# Minibinder variants against the cytohesin-2 SEC7 domain

The target is the SEC7 domain of human cytohesin-2.

Target sequence: FNMDPKKGIQFLVENELLQNTPEEIARFLYKGEGLNKTAIGDYLGEREELNLAVLHAFVDLHEFTDLNLVQALRQFLWSFRLPGEAQKIDRMMEAFAQRYCLCNPGVFQSTDTCYVLSFAVIMLNTSLHN

Starting binder: PSKYEKNAVLLRELIAFLAAGSDDDDELLRIIQKLEAVDNEPSDDTDPDVQEFYANFSYLIKIARRFHARRVAAKQ

Folding the sequences together gives this model.
């Protein structure tokens, strides 16, 4: 998994060690047992249909209710390391913003505001990577 | 101050604007224009992490302009 997460997931599914559903794959990544945080981030950031579905299921496992934005970002980024590519960051942060606004209705008037703010905070706040 | 430090200051300004929930689209545009001006400055820093930050900063500017355009359109 840690060298090539897509092939690792495929191997586990083929050997019936992991159910081939976004929800089960997301739980596997969320537990993170023996998994490299960078490899988790690379997998969640891929643009293919299965990877996007896993990303949303992974985000849905997080509970952000009554957390401020920075607290929620720290919790979200605890389990994996953000990929360096801006487009992957964009996909992951859009999913985060949607979940945050669902957990904390009324904090932001739109998910667009939450999305732009979260992106800017991540760029500025290197302590989220420690 | 370095280009990186100037970018960080303007990021804090953008963050403060968004967190305040302001509907002042002209102020948002002014902040974006400042971001673009600094983004266009040359840099001698060859550190790969700093270069990645600059690429992400440029992408943020695109997102911020899209956000501004959507806000202006919604007020028609």

All structures and binding outcomes here are in silico predictions, not measurements.

## N7F and L10A

N7F with L10A is predicted to be a wash. Neither helix 1 position holds a steady contact with the target before or after, which probably explains the indifference, although some contacts shift elsewhere. The starting binder remains the template, the best design so far and the basis of the next variant.

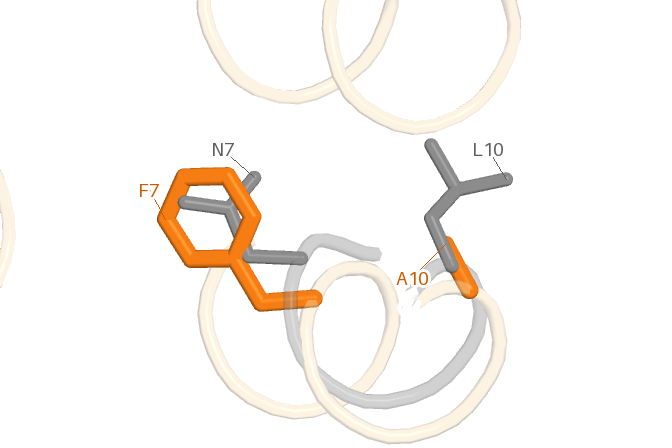
N7F and L10A, with old side chains in gray and new in orange; target residues, otherwise blue, are too distant to appear. Throughout, dashed lines are the polar contacts of just the one model drawn; the text counts only contacts that most of the models share.

## L60F

Carrying L60F, the binder is predicted to bind far more strongly than the template. In helix 3, L60 rests against target F119, A120 and M123. Phenylalanine keeps these partners and also reaches V116, suggesting that the larger ring fills this hydrophobic patch more completely. Nearby, binder N56 gains hydrogen bonds to the target backbone at G84 and A86, and binder Y59 meets target Q87. This variant becomes the template.

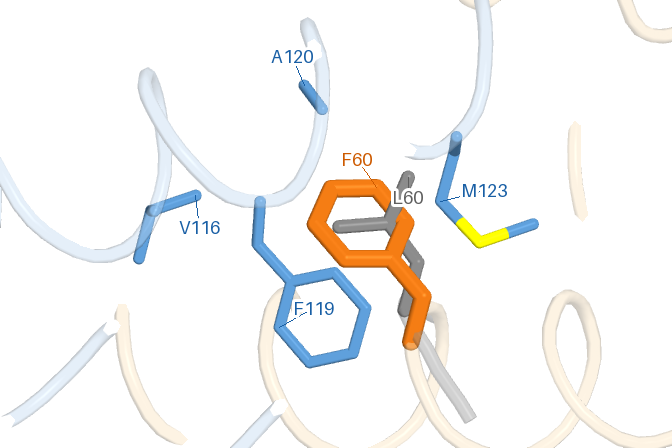
L60F with target V116, F119, A120 and M123.

## Y4N and R12I

For Y4N with R12I, the computed verdict is inconsequential. In helix 1, Y4 touches target S127 and hydrogen bonds to its backbone; asparagine adds further bonds to S127 and touches target N130. I12 lies against target L124 as the arginine does. Binder R66 loses its hydrogen bond to target Y115, so gains and losses may cancel. Neither change is kept.

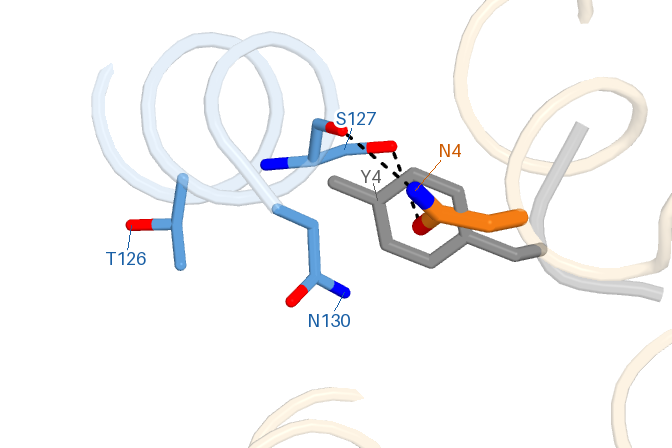
Y4N with target T126, S127 and N130.

## G21L and R70N

With G21L and R70N, binding is expected to fall far below that of the template, which stays in place. G21, in a binder loop, only grazes target Q109, while R70 in helix 3 forms a salt bridge with target D112. The variant cannot be placed reliably on the target, so its contacts are unknown. Losing either the charge pair or a flexible loop glycine could be responsible.

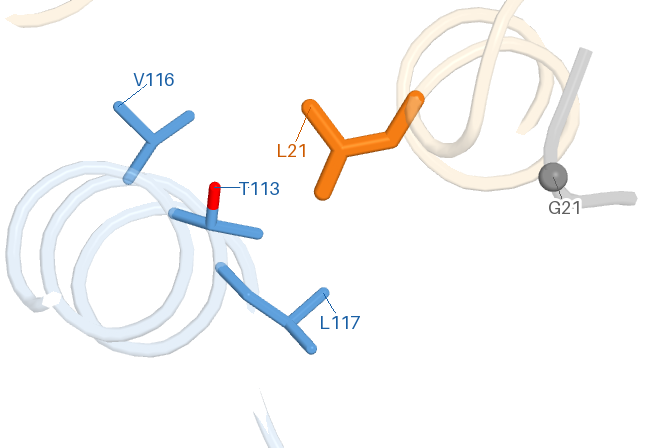
G21L with target T113, V116 and L117, the old binder overlaid on the new pose.

## I15W and R66Y

I15W with R66Y is a large predicted impairment. In the template, I15 of helix 1 nestles among target L117, A120, V121 and L124, and R66 of helix 3 hydrogen bonds to target Y115. Tryptophan may be too bulky for the isoleucine's niche, but the variant has no dependable pose and neither change is tested alone. Both are dropped.

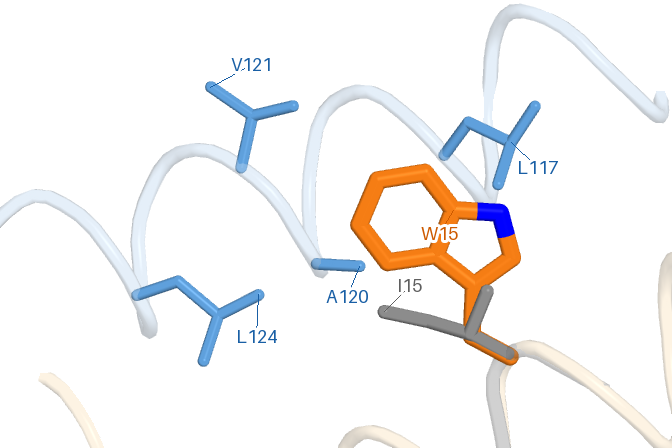
I15W with target L117, A120, V121 and L124, the old binder overlaid on the new pose.

## Y4T and F67K

Carrying Y4T and F67K, the binder forms a much weaker modelled interaction than the template. T4 still touches target S127, but its hydrogen bond goes to target N130. In helix 3, F67 covers target D112, T113 and V116; lysine makes a salt bridge with D112 and a hydrogen bond to T113 while still touching V116. These polar links may be poor compensation for the ring. Binder F53 and F57 also lose target M123, and binder Y59 loses target Q87. The template stands.

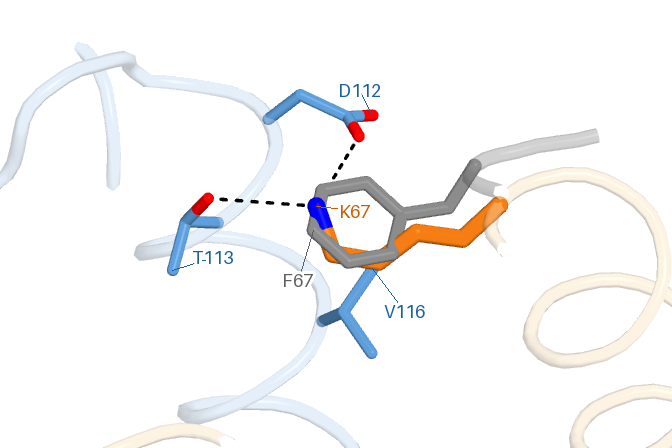
F67K with target D112, T113 and V116.

## F53H and F57M

For F53H with F57M, the computed verdict is beneficial. Both helix 3 phenylalanines lean on target M123. H53 instead touches target S127 and hydrogen bonds to it and to T126, while M57 stays on M123. Histidine may suit those hydroxyl-bearing residues, or flexible methionine may fit better than a ring; the pair does not separate these effects. Although binder R66 loses its bond to target Y115, both changes enter the template.

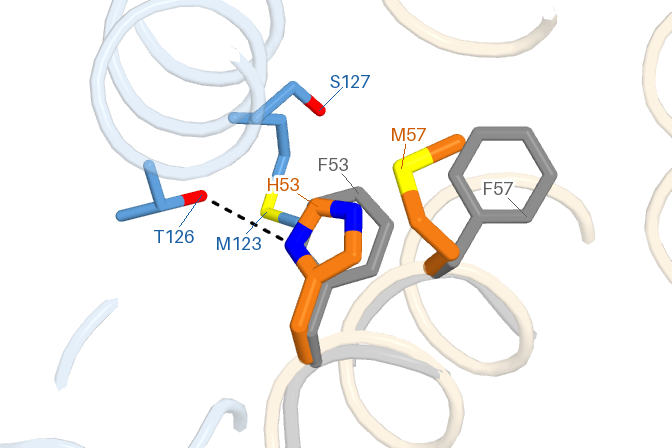
F53H and F57M with target M123, T126 and S127.

## A8M and I63M

With A8M and I63M, binding is expected to stay level with the template. In helix 1, A8 only brushes target L124, S127 and L128, whereas methionine settles against L124. In helix 3, M63 keeps the isoleucine's partners, target Y115 and F119. The added packing may be offset elsewhere, since binder Y4 loses packing against target S127 and N130, and binder H53 loses its bond to S127. Neither change is retained.

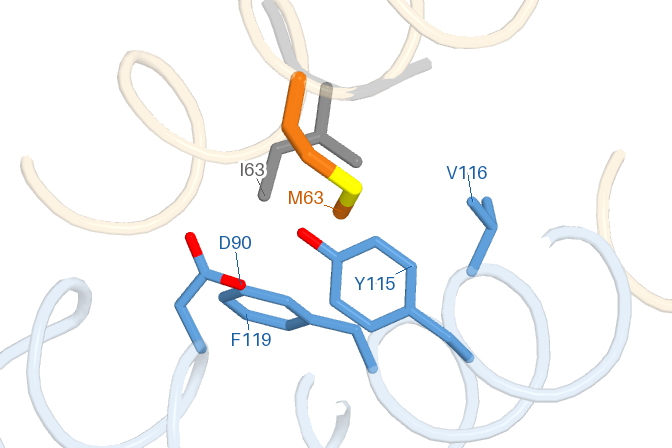
I63M with target D90, Y115, V116 and F119.

## L18Y

L18Y is a large predicted impairment. Leucine and tyrosine at this helix 1 position both contact target V116 and L117, but with tyrosine, binder I15 loses target L124, and binder N56 loses its packing and hydrogen bond at target A86. The longer ring plausibly nudges the binder out of its seat. The template keeps leucine.

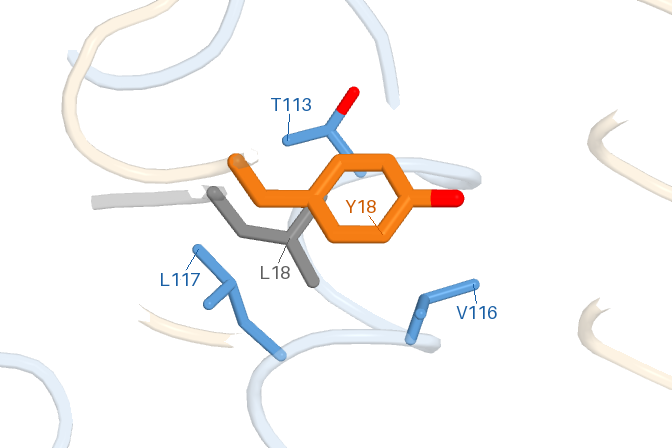
L18Y with target T113, V116 and L117.

## Y4V

Carrying Y4V, the binder is predicted to bind slightly more strongly than the template. Here Y4 touches target S127 and N130 and hydrogen bonds to the latter. Valine retains only the S127 contact, and binder H53 loses its bond to that serine. The contacts do not explain the small gain. Y4V is carried forward.

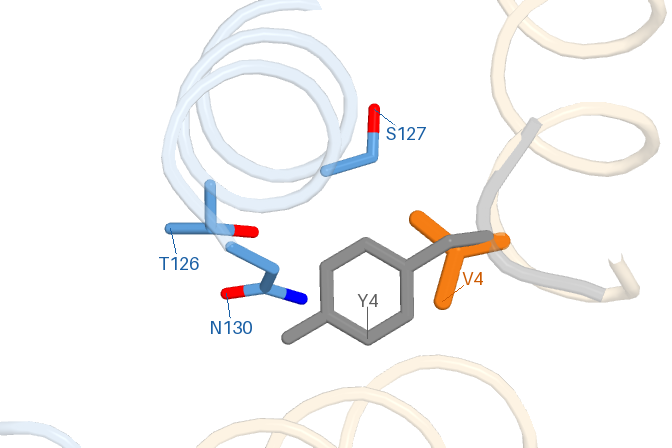
Y4V with target T126, S127 and N130.

## G21L and H53Y

For G21L with H53Y, the computed verdict is strongly detrimental, and the template is unchanged. Binder G21 skims target Q109, while H53 bonds to target T126 and touches S127. No trustworthy pose emerges for the variant. Both variants containing G21L fare this way, which casts suspicion on the loop change, though tyrosine's extra bulk could also matter.

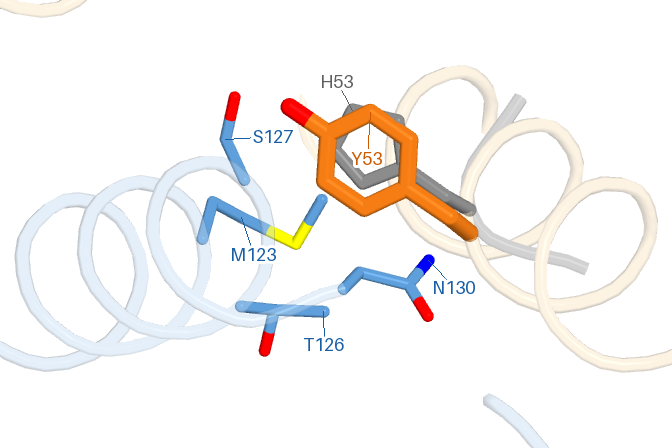
H53Y with target M123, T126, S127 and N130.

## N56I

With N56I, binding is expected to match the template. In helix 3, N56 hydrogen bonds to the target backbone at G84 and A86 and touches A86 and M123. Isoleucine gives up those bonds but extends the packing to target I89 and F119, apparently an even trade of polar for hydrophobic contact. The template keeps asparagine.

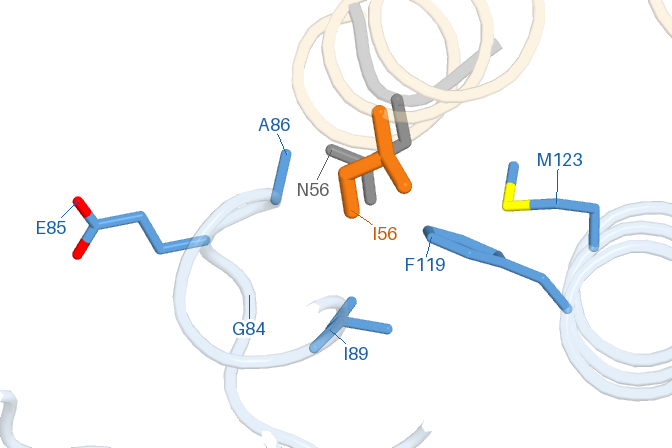
N56I with target G84, A86, I89, F119 and M123.

## H53F and I63V

H53F with I63V is a slight predicted improvement. The restored F53 gives up the hydrogen bond to target T126 and lies across M123, T126 and S127. The smaller V63 still reaches target Y115 and F119. Either change could supply the gain, but hydrogen bonding from position 53 appears dispensable. Both join the template.

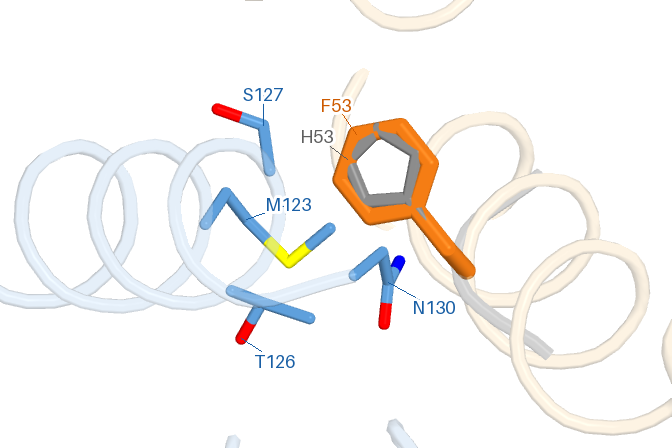
H53F with target M123, T126, S127 and N130.

## F67K

For F67K alone, the computed verdict is strongly detrimental. Lysine again pairs with target D112, bonds to T113 and touches V116, the same residues that phenylalanine covers. Burying a charge and losing the broad ring probably cost more than the polar links return. This change may therefore also account for the earlier result with Y4T. The template keeps F67.

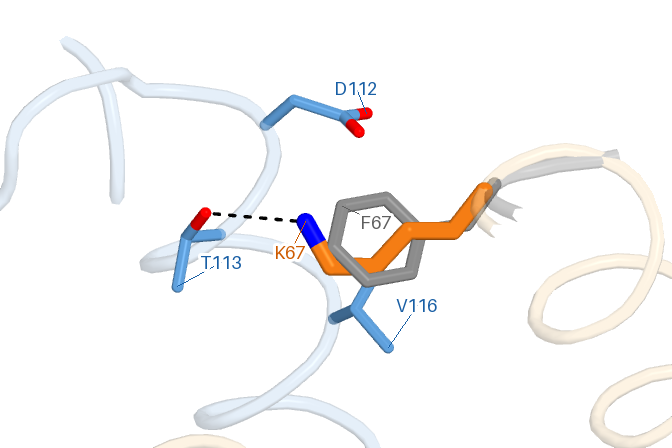
F67K with target D112, T113 and V116.

## F67Y

With F67Y, binding is expected to stay level with the template. Tyrosine preserves the ring's contacts with target D112, T113 and V116 and adds a hydrogen bond to T113. Taken with the lysine result, this suggests that ring packing matters more here than polar bonding. The change is not adopted.

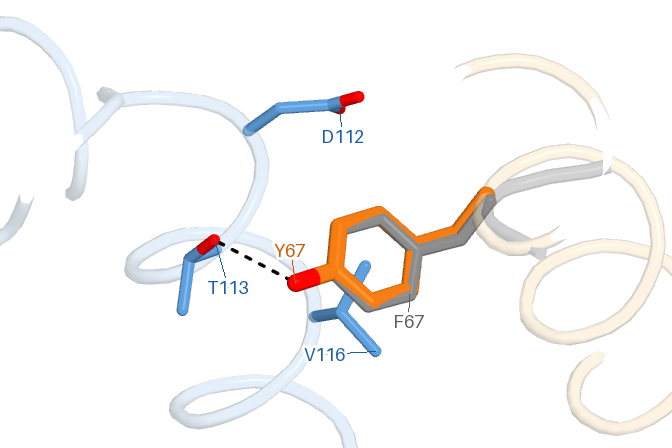
F67Y with target D112, T113 and V116.

## Combined changes: Y4V, F57M, L60F and I63V

The best design overall carries these four changes and is predicted to bind far better than the start, with a confidently modelled interface.

Final binder: PSKVEKNAVLLRELIAFLAAGSDDDDELLRIIQKLEAVDNEPSDDTDPDVQEFYANMSYFIKVARRFHARRVAAKQ

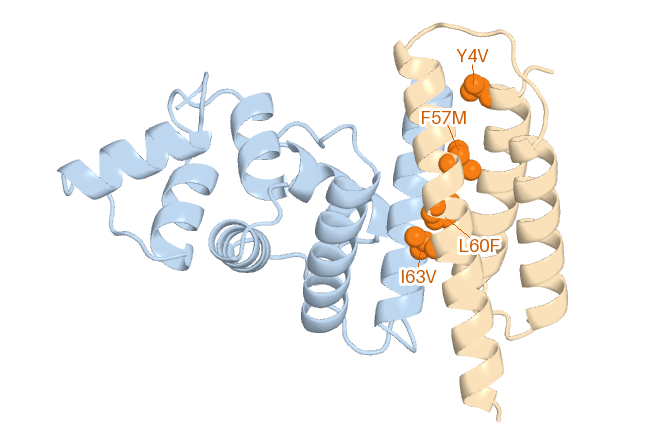
The final complex, with the target in pale blue, the binder in pale orange and side chains that differ from the start as orange spheres.

## What the target wants from a binder

The predictions favor hydrophobic coverage of the target's helical surface from Y115 to L124. Binder helix 1 supplies aliphatic L11, I15 and L18. Helix 3 supplies M57, Y59, a nonpolar residue at 63, an aromatic ring at 67, and phenylalanine at 60, the clearest single gain.

At the edges, the favored design pairs binder R70 with target D112 and has a small valine at position 4. Binder position 53 accommodates phenylalanine or histidine, and 56 asparagine or isoleucine; extra hydrogen bonds bring no dependable benefit.

The predictions argue against lysine at binder position 67 and tyrosine at 18. Tryptophan at 15, leucine in place of loop G21 and removal of R70 also warrant caution, although that evidence comes only from paired changes.